Engineer: The target is small glutamine-rich tetratricopeptide repeat-containing protein 2 from Saccharomyces cerevisiae.

Target sequence: MAHHHHHHVDDDDMMSASKEEIAALIVNYFSSIVEKKEISEDGADSLNVAMDCISEAFGFEREAVSGILGKSEFKGQHLADILNSASRVPES

Starting antibody Fv: VH: QVQLVQSGAEVKKPGSSVKVSCKASGGTYPNARDSWVRQAPGQGLEWMGRILPIIGLANYAQKFQGRVTITADKSTSTAYMELSSLRSEDTAVYYCARIPDYDDPARATPAYWGQGTLVTVSS VL: DIQMTQSPSSVSASVGDRVTITCRASQGISNLLAWYQQTPGKAPKLLIYAASSLQSGVPSRFSGSGSGTDFTLTISSLQPEDFATYYCQQYYSIPSTFGPGTKVDIK

The predicted pose of the binder on its target:
Amino acid sequence: MAHHHHHHVDDDDMMSASKEEIAALIVNYFSSIVEKKEISEDGADSLNVAMDCISEAFGFEREAVSGILGKSEFKGQHLADILNSASRVPES
Amino acid sequence: QVQLVQSGAEVKKPGSSVKVSCKASGGTYPNARDSWVRQAPGQGLEWMGRILPIIGLANYAQKFQGRVTITADKSTSTAYMELSSLRSEDTAVYYCARIPDYDDPARATPAYWGQGTLVTVSS
Amino acid sequence: DIQMTQSPSSVSASVGDRVTITCRASQGISNLLAWYQQTPGKAPKLLIYAASSLQSGVPSRFSGSGSGTDFTLTISSLQPEDFATYYCQQYYSIPSTFGPGTKVDIK
Repeated sequence: MAHHHHHHVDDDDMMSASKEEIAALIVNYFSSIVEKKEISEDGADSLNVAMDCISEAFGFEREAVSGILGKSEFKGQHLADILNSASRVPES
Repeated sequence: QVQLVQSGAEVKKPGSSVKVSCKASGGTYPNARDSWVRQAPGQGLEWMGRILPIIGLANYAQKFQGRVTITADKSTSTAYMELSSLRSEDTAVYYCARIPDYDDPARATPAYWGQGTLVTVSS
Repeated sequence: DIQMTQSPSSVSASVGDRVTITCRASQGISNLLAWYQQTPGKAPKLLIYAASSLQSGVPSRFSGSGSGTDFTLTISSLQPEDFATYYCQQYYSIPSTFGPGTKVDIK
């Protein structure tokens, strides 16, 4: 038996995003897709309903998303930018 | 315009439950939210909770958690609020109020109100 | 929960007066504030949403301003039908909360 403690890759995870922050990032992304007309009209209706469902499920107002993100460590970052800057971990 | 019609006044004994209905007519709001707000005699407005009917998910103010159940029937456009373990302090007018759909400029506010339902809790 | 306060708790005013009611939130709520009017025996009526946007059918003598934590409802020239209690409401976070109300008495 190895004498090391099992690392859950979370030793440095002192500043993890809350579920509400992650949900707000997703809603913010959907809002930008709808605003920029990057989806069909029927798709935009679907994303608007999805945004209402997500915000209700996580207990925040979808109109408050910019306030939520402005107070978080992500401070105005968009989900796509965060993901594009992330390092990929080589594993399965 | 959306019109909200609530069930009639009720007199209840302490320890019982009351279920108030709120039927919407006019307009098409498939994912509008219905809020419930009460007002005790001579007092202010108190938010109790709301429901998003499309998924049947309700959120409650902590004060009412465990005693209030808010449900909706999409096929009849009717929301229900049930308050259990009634006490004299629950004597109030109970309002339903609709938060309109995402395409209304008043989005996210309870813009349309029912007429109110007086619930009197007395022995 | 976000606590809302209002001032004054009541005001006596004459027809034609300018009436100003303030509302304060215990934390920042952006512009996600609504104002309601309630006459005795009736349901509340939405006057202002998004701090300053006038609801359809509401007379232009009503106006709202503010952002963040401090908000104001102004009635530019009080009319007899404006005798009512006025409530602010934050809809920034769940649970939504109301202020305690301001009663406007017309002499």

Analyst: All structures and binding effects discussed here are predicted by computation, not measured in a laboratory.

Engineer: Numbering runs sequentially along each chain, with H: for heavy, L: for light and no prefix for the target. The first variant is H:R33L + H:L57F + L:G28D. H:Arg33 in CDR-H1 forms salt bridges with Asp52 and Glu56, H:Leu57 in CDR-H2 rests against Glu56 and Ala57, and L:Gly28 grazes Lys71. What happens to complex formation?

Analyst: It is predicted to be strongly disfavoured, and no reliable binding pose emerges. Leucine cannot replace the arginine's salt bridges, a likely cause, though the other mutations may contribute.

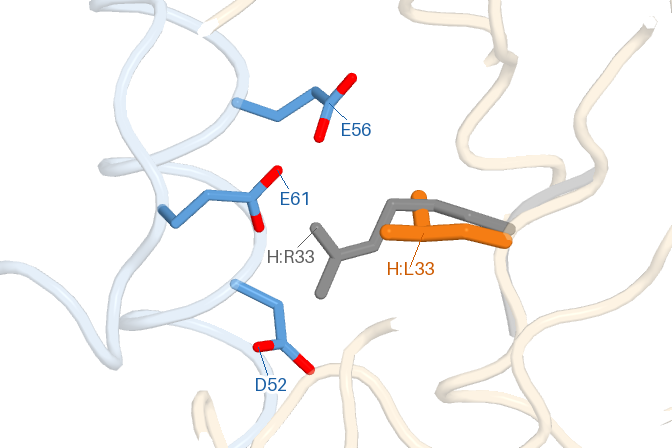
H:R33L laid onto the earlier pose near Asp52, Glu56 and Glu61, with the old side chain gray, the new one orange and target residues blue. Each close-up shows one of several predicted models, with close polar atoms joined by dashes; only those that persist from model to model count as bonds in the text.

Engineer: In H:R107T + L:L32A + L:Y91F, H:Arg107 of CDR-H3 starts out bridging Asp52 and Glu63, close to the like-charged Arg62. L:Leu32 in CDR-L1 lies against Glu63 and Ala64, and L:Tyr91 skims Glu61. Does this improve or spoil binding?

Analyst: It is expected to spoil it badly. No dependable pose is available, but losing a positive charge and trimming a packing side chain plausibly both hurt around Glu63.

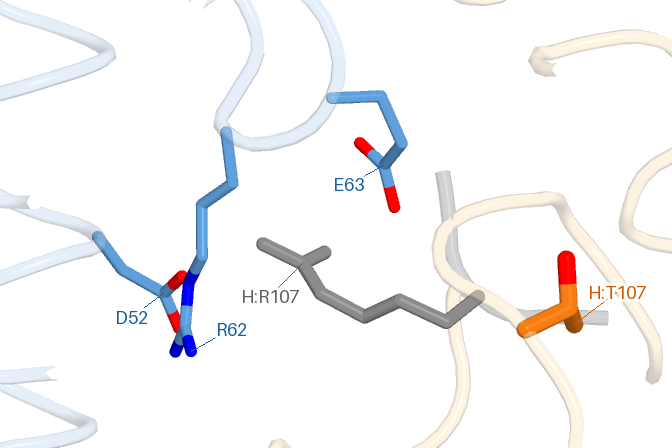
H:R107T with target Asp52, Arg62 and Glu63.

Engineer: H:P53W + H:D103N + H:D104S changes H:Pro53 in CDR-H2 and two CDR-H3 aspartates, none in steady contact with the target. Is it a better binder than the starting design?

Analyst: Yes, it is predicted to be better, and all three mutations carry forward. The new residues make no steady contact either, but H:Arg33 and H:Leu52 now press against Asp52, H:Tyr102 meets Val49, and H:Asp101 no longer sits near Asp52. Shedding negative charge may suit this acidic surface, or the loops may settle differently.

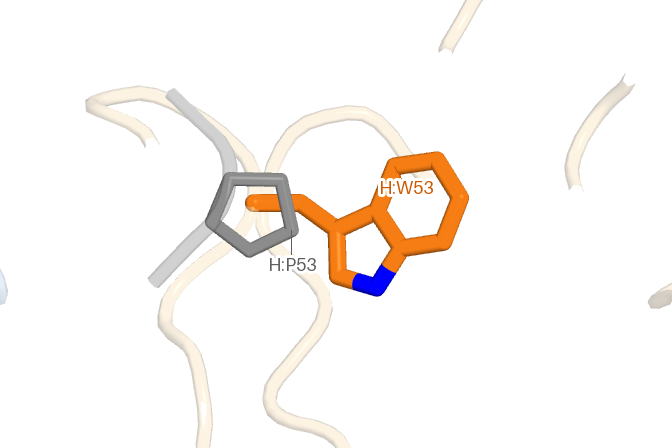
H:P53W, with no target residue near enough to draw.

Engineer: Next is H:T28I + H:I99N + H:Y102E. H:Thr28 and H:Ile99 have no steady contacts, while H:Tyr102 in CDR-H3 hydrogen-bonds to Asp45 and touches Asn48 and Val49. Better, worse or a tie?

Analyst: Better, by prediction, so this becomes the best design so far. H:Glu102 keeps the Asn48 contact and forms a salt bridge with Arg62, although it lies near Asp52. H:Arg33 gains packing against Glu56, and L:Tyr92 bonds to the Ile68 backbone. The new charge pair may outweigh the repulsion, but its contribution is not isolated.

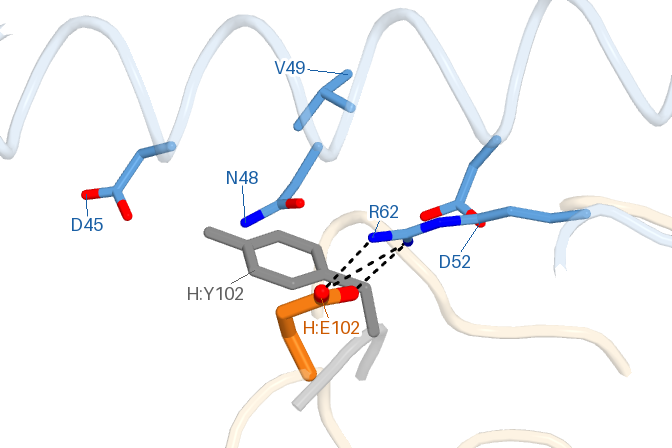
H:Y102E with target Asp45, Asn48, Val49, Asp52 and Arg62.

Engineer: Building on that, take H:N31Q + H:R50N + L:I94L. H:Asn31 grazes Asp52, H:Arg50 in CDR-H2 bridges Glu56 and Glu61, and L:Ile94 in CDR-L3 covers the loop of Gly59, Phe60 and Glu61. Does the binder attach better?

Analyst: No, it is modelled as attaching less well. H:Gln31 reaches Val49 and Asp52, H:Asn50 only hydrogen-bonds to Glu56, and L:Leu94 contacts just Gly59, adding a backbone bond. H:Arg33 also loses Asp52. The new contacts probably cannot repay the lost salt bridges.

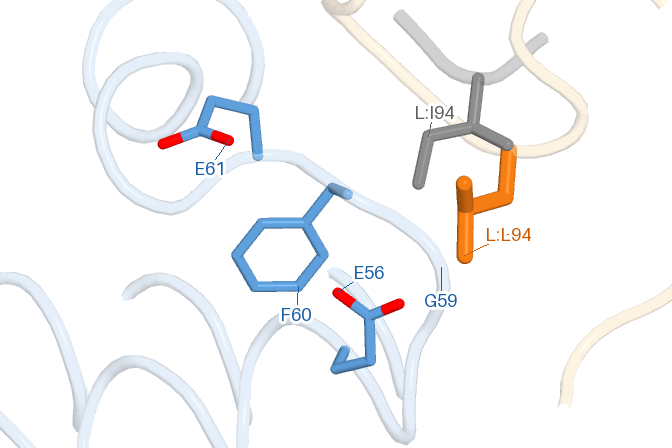
L:I94L with target Glu56, Gly59, Phe60 and Glu61.

Engineer: For H:P30D + L:L32I + L:S93I, H:Pro30 brushes Val49, L:Leu32 sits against Glu63 and Ala64, and L:Ser93 just reaches Glu61. What is the forecast for complex formation?

Analyst: It is predicted to be heavily disfavoured. H:Asp30 has no steady contact, L:Ile32 keeps both partners, and L:Ile93 skims Gly59 and Phe60. Despite some gains elsewhere, neighbouring residues lose packing against Glu56, Phe60 and Glu63. The added negative charge may hurt, but the contacts do not explain so large a drop.

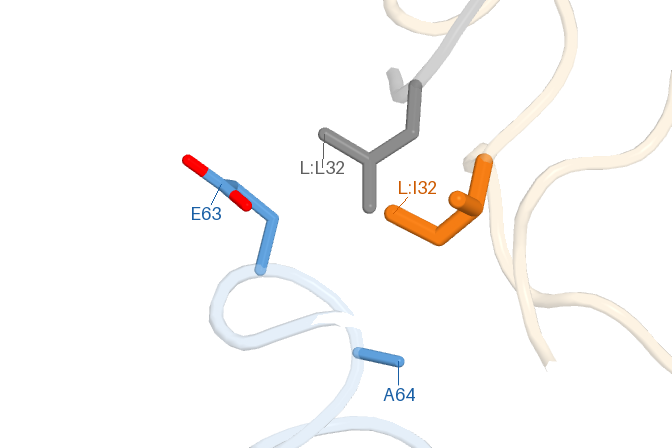
L:L32I with target Glu63 and Ala64.

Engineer: H:W53P + H:E102Y + H:A108G restores two starting residues and removes a CDR-H3 methyl group. H:Trp53 has no steady contact, H:Glu102 touches Asn48 and pairs with Arg62, and H:Ala108 rests on Glu63. Does this help or harm binding?

Analyst: It is predicted to harm it. H:Pro53 makes no steady contact, H:Tyr102 trades Arg62 for Asp45, and H:Gly108 hardly reaches Glu63. That fits a useful role for the Arg62 salt bridge, though lost packing or altered loop shape could also matter.

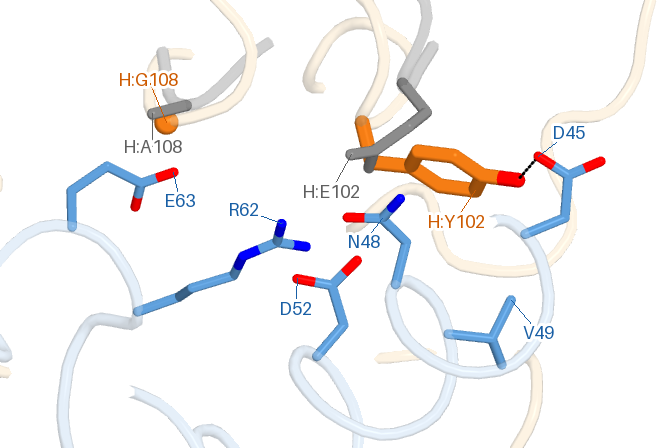
H:E102Y + H:A108G with target Asp45, Asn48, Arg62 and Glu63.

Engineer: Consider H:L57F + H:N59R + H:E102D. H:Leu57 lies on Glu56 and Ala57, H:Asn59 in CDR-H2 hydrogen-bonds to the side chain and backbone of Glu56, and H:Glu102 bridges Arg62. Does it beat the best design so far?

Analyst: No, it is computed to be a much poorer binder. H:Phe57 keeps its partners, but H:Arg59 shifts to Gly59 and the Ala57 backbone, H:Asp102 has no steady contact, and H:Arg33 loses packing. Aspartate seems too short to reach Arg62, and losing the Glu56 bonds probably adds to the cost.

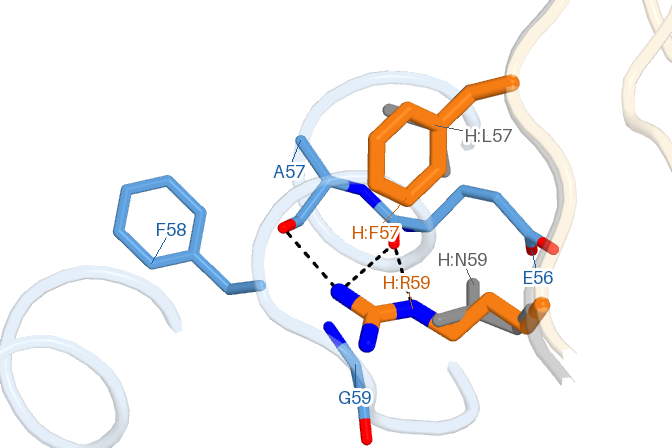
H:N59R + H:L57F with target Glu56, Ala57, Phe58 and Gly59.

Engineer: In H:N31H + H:R33Q + H:I55F, H:Asn31 brushes Asp52, H:Arg33 grips Asp52 and Glu56, and H:Ile55 in CDR-H2 touches Cys53. Is attachment better afterwards?

Analyst: No, it is expected to be far weaker, with no trustworthy pose. Glutamine can hydrogen-bond but has no charge, so I suspect the lost salt bridges, without excluding the two new rings.

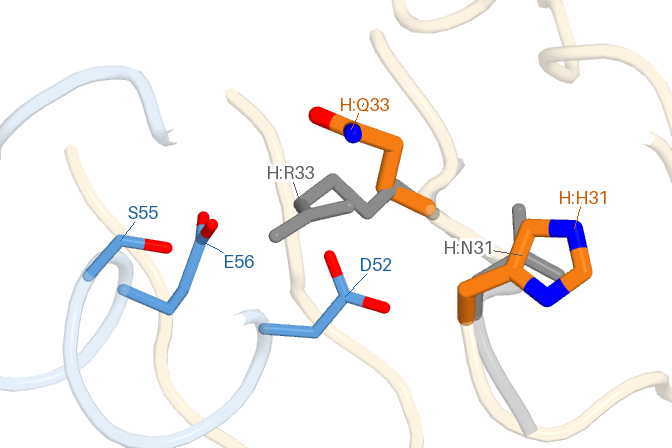
H:R33Q + H:N31H laid onto the earlier pose, with target Asp52, Ser55 and Glu56.

Engineer: H:R33H + H:R50S + L:Y92N replaces both arginines facing Asp52, Glu56 and Glu61. L:Tyr92 in CDR-L3 lies against Ala64 and Gly67 and bonds to the backbones of Gly67 and Ile68. Better, worse or a tie?

Analyst: Far worse in the prediction, and the binder cannot be placed with confidence. Serine and mostly neutral histidine probably leave the acidic cluster unpaired, while asparagine lacks tyrosine's reach and broad ring.

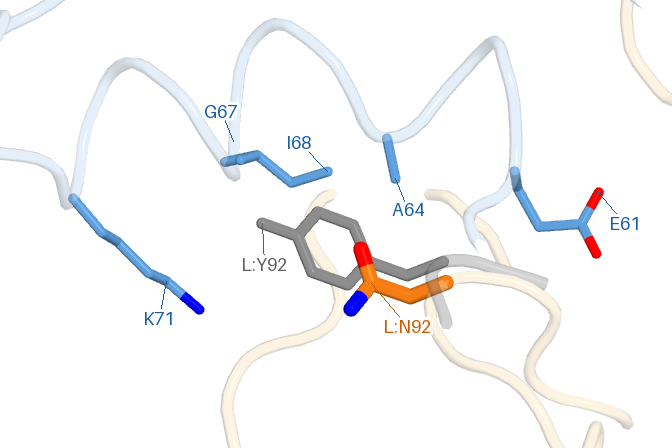
L:Y92N with target Ala64, Gly67 and Ile68.

Engineer: With H:R33Y + L:L32K + L:I94R, the old contacts are H:Arg33 on Asp52 and Glu56, L:Leu32 on Glu63 and Ala64, and L:Ile94 on Gly59 through Glu61. How does complex formation respond?

Analyst: It is predicted to be strongly disfavoured. Yet L:Lys32 forms a salt bridge with Glu63, and L:Arg94 with Glu56 and Glu61. H:Tyr33 still touches both acids and hydrogen-bonds to Glu56, but has no charge. Salt bridges added elsewhere apparently cannot replace the original arginine and hydrophobic packing.

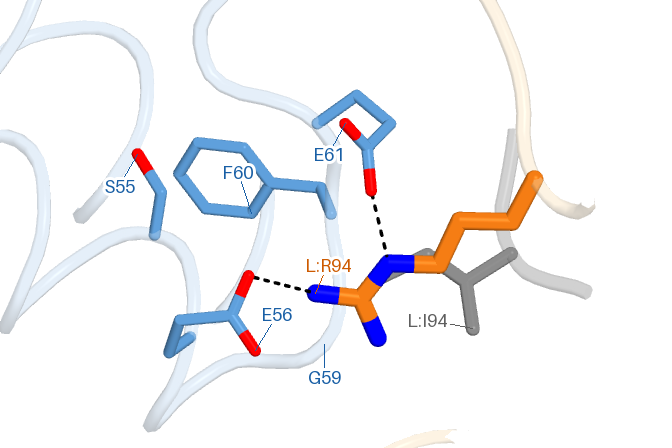
L:I94R with target Glu56, Gly59, Phe60 and Glu61.

Engineer: Now H:L52Y + L:L32Y + L:Y91H. H:Leu52 in CDR-H2 nestles against Asp52, Cys53 and Glu56, L:Leu32 meets Glu63 and Ala64, and L:Tyr91 grazes Glu61. Does this improve or spoil binding?

Analyst: It is expected to spoil it severely, leaving no reliable pose. Tyrosines may be too bulky where the leucines meet the target's helices.

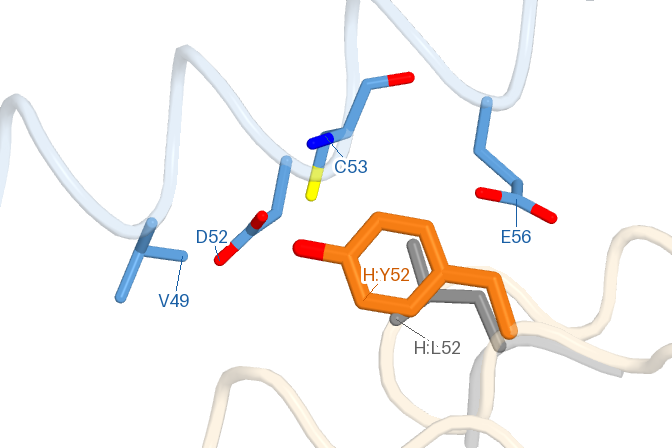
H:L52Y laid onto the earlier pose, with target Val49, Asp52, Cys53 and Glu56.

Engineer: In H:P30V + L:Y91L + L:I94E, H:Pro30 and L:Tyr91 lightly touch Val49 and Glu61 respectively, and L:Ile94 covers Gly59 through Glu61. Is this the better binder?

Analyst: No, it is predicted to be far poorer, with no convincing placement. L:Glu94 would put a negative charge near Glu56 and Glu61, so repulsion is a plausible contributor.

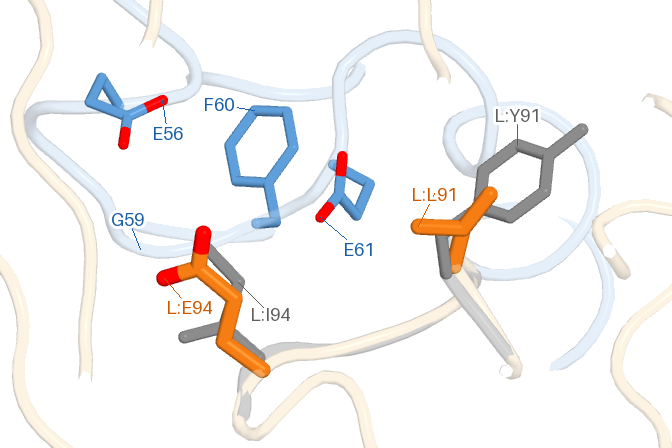
L:I94E + L:Y91L laid onto the earlier pose, with target Glu56, Gly59, Phe60 and Glu61.

Engineer: H:P30A + H:N59F + L:I94T alters H:Pro30 beside Val49, H:Asn59 with its bonds to Glu56, and L:Ile94 on that same loop. How would you tag it?

Analyst: Worse, as modelled. H:Ala30 has no steady contact, H:Phe59 leans on Glu56 without hydrogen bonds, and L:Thr94 holds only Gly59, through packing and a backbone bond. H:Arg33 also loses packing. The missing Glu56 bonds and reduced loop coverage probably both count.

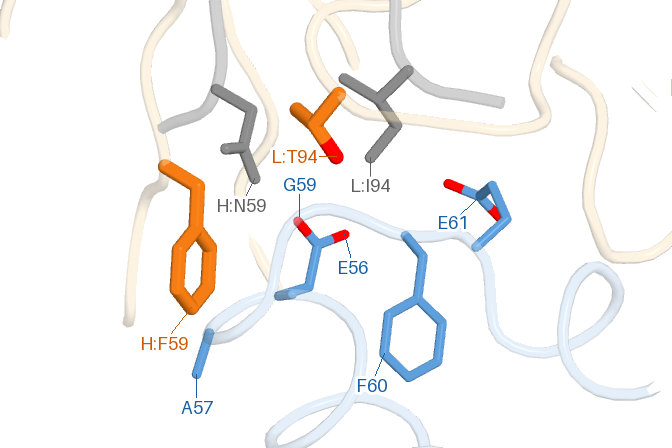
L:I94T + H:N59F with target Glu56, Gly59, Phe60 and Glu61.

Engineer: For H:I55L + L:L32I + L:S93N, H:Ile55 touches Cys53, L:Leu32 touches Glu63 and Ala64, and L:Ser93 skims Glu61. Does the binder attach better?

Analyst: No, it is predicted to attach less well. H:Leu55 keeps Cys53, L:Ile32 keeps only Glu63, L:Asn93 grazes Gly59, and L:Ile94 loses Phe60. Both variants containing L:L32I lose that Phe60 contact, so branching may affect the light chain's fit, but both also change L:Ser93.

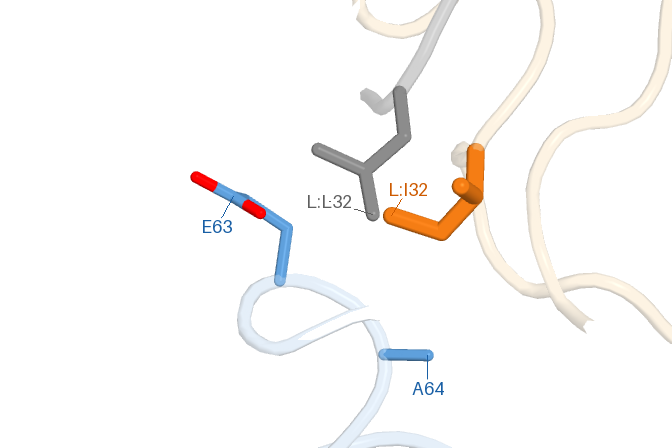
L:L32I beside target Glu63 and Ala64.

Engineer: Take H:R50Y + H:L52H + H:E102L. H:Arg50 bridges Glu56 and Glu61, H:Leu52 contacts Asp52, Cys53 and Glu56, and H:Glu102 pairs with Arg62. What do you expect for complex formation?

Analyst: It is predicted to be greatly disfavoured. H:Tyr50 hydrogen-bonds to Glu56 and H:His52 to Asp52, while H:Leu102 scarcely reaches Asn48 and Arg62. H:Arg33 swaps Asp52 for Glu61. Neutral hydrogen bonds seem a poor exchange for the charge pairs.

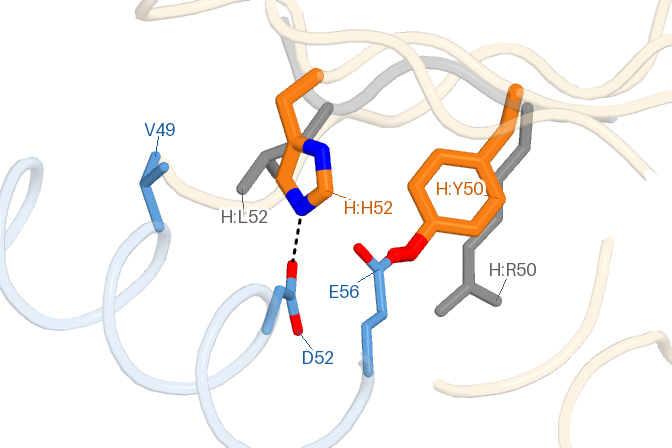
H:L52H + H:R50Y, with the old binder laid onto the new pose, beside target Val49, Asp52 and Glu56.

Engineer: H:P30V + H:L52I + H:E102D changes H:Pro30 near Val49, H:Leu52 on Asp52, Cys53 and Glu56, and H:Glu102 opposite Arg62. Does it help or harm binding?

Analyst: It is computed to harm it greatly. H:Val30 still grazes Val49, H:Ile52 retains only Glu56, and H:Asp102 stays near Asp52 without reaching Arg62. H:Arg107 gains a salt bridge to Asp52 as H:Arg33 loses its own. The shorter acid likely keeps the repulsion without the attraction, and isoleucine may fit the helix less well.

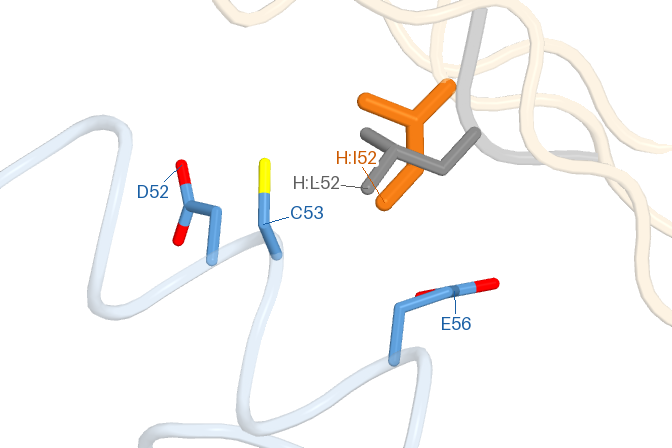
H:L52I with target Asp52, Cys53 and Glu56.

Engineer: Which design is best overall?

Analyst: The one carrying H:P53W + H:D103N + H:D104S and H:T28I + H:I99N + H:Y102E. It is predicted to bind far better than the start, with moderate confidence in its interface.

Final design: VH: QVQLVQSGAEVKKPGSSVKVSCKASGGIYPNARDSWVRQAPGQGLEWMGRILWIIGLANYAQKFQGRVTITADKSTSTAYMELSSLRSEDTAVYYCARNPDENSPARATPAYWGQGTLVTVSS VL: DIQMTQSPSSVSASVGDRVTITCRASQGISNLLAWYQQTPGKAPKLLIYAASSLQSGVPSRFSGSGSGTDFTLTISSLQPEDFATYYCQQYYSIPSTFGPGTKVDIK

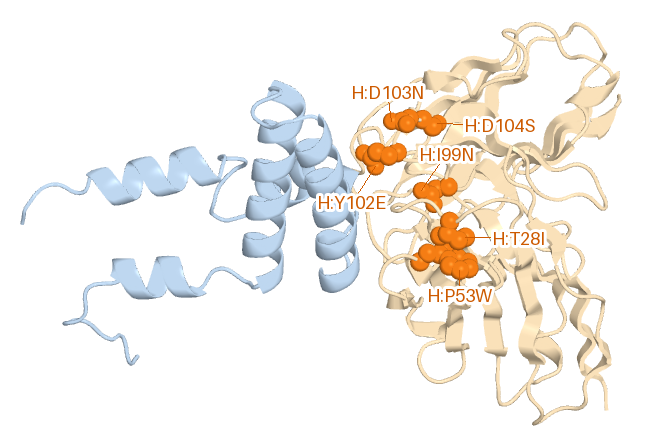
The whole final complex, with the target pale blue, the binder pale orange and side chains that differ from the start as orange spheres.

Engineer: What does this target want from a binder?

Analyst: The predictions favour well-placed positive charge, with H:Arg33 and H:Arg50 facing Asp52, Glu56 and Glu61, backed by hydrogen bonds from H:Asn59 to Glu56. Around them they favour aliphatic packing: H:Leu52, H:Ile55 and H:Leu57 along the helix from Asp52 to Ala57, L:Ile94 on the following loop, and L:Leu32 and H:Ala108 at Glu63. L:Tyr92 supplies a ring for packing and bonds to the Gly67 and Ile68 backbones. In CDR-H3, they favour a glutamate long enough to reach Arg62 at H:102, with neutral residues at H:103 and H:104.

Because the mutations come in groups, each preference is an inference. The predictions argue against removing either central arginine, even with positive charge added elsewhere, and against shortening H:Glu102, placing an acid at L:94, or putting rings or different branching at H:Leu52 and L:Leu32.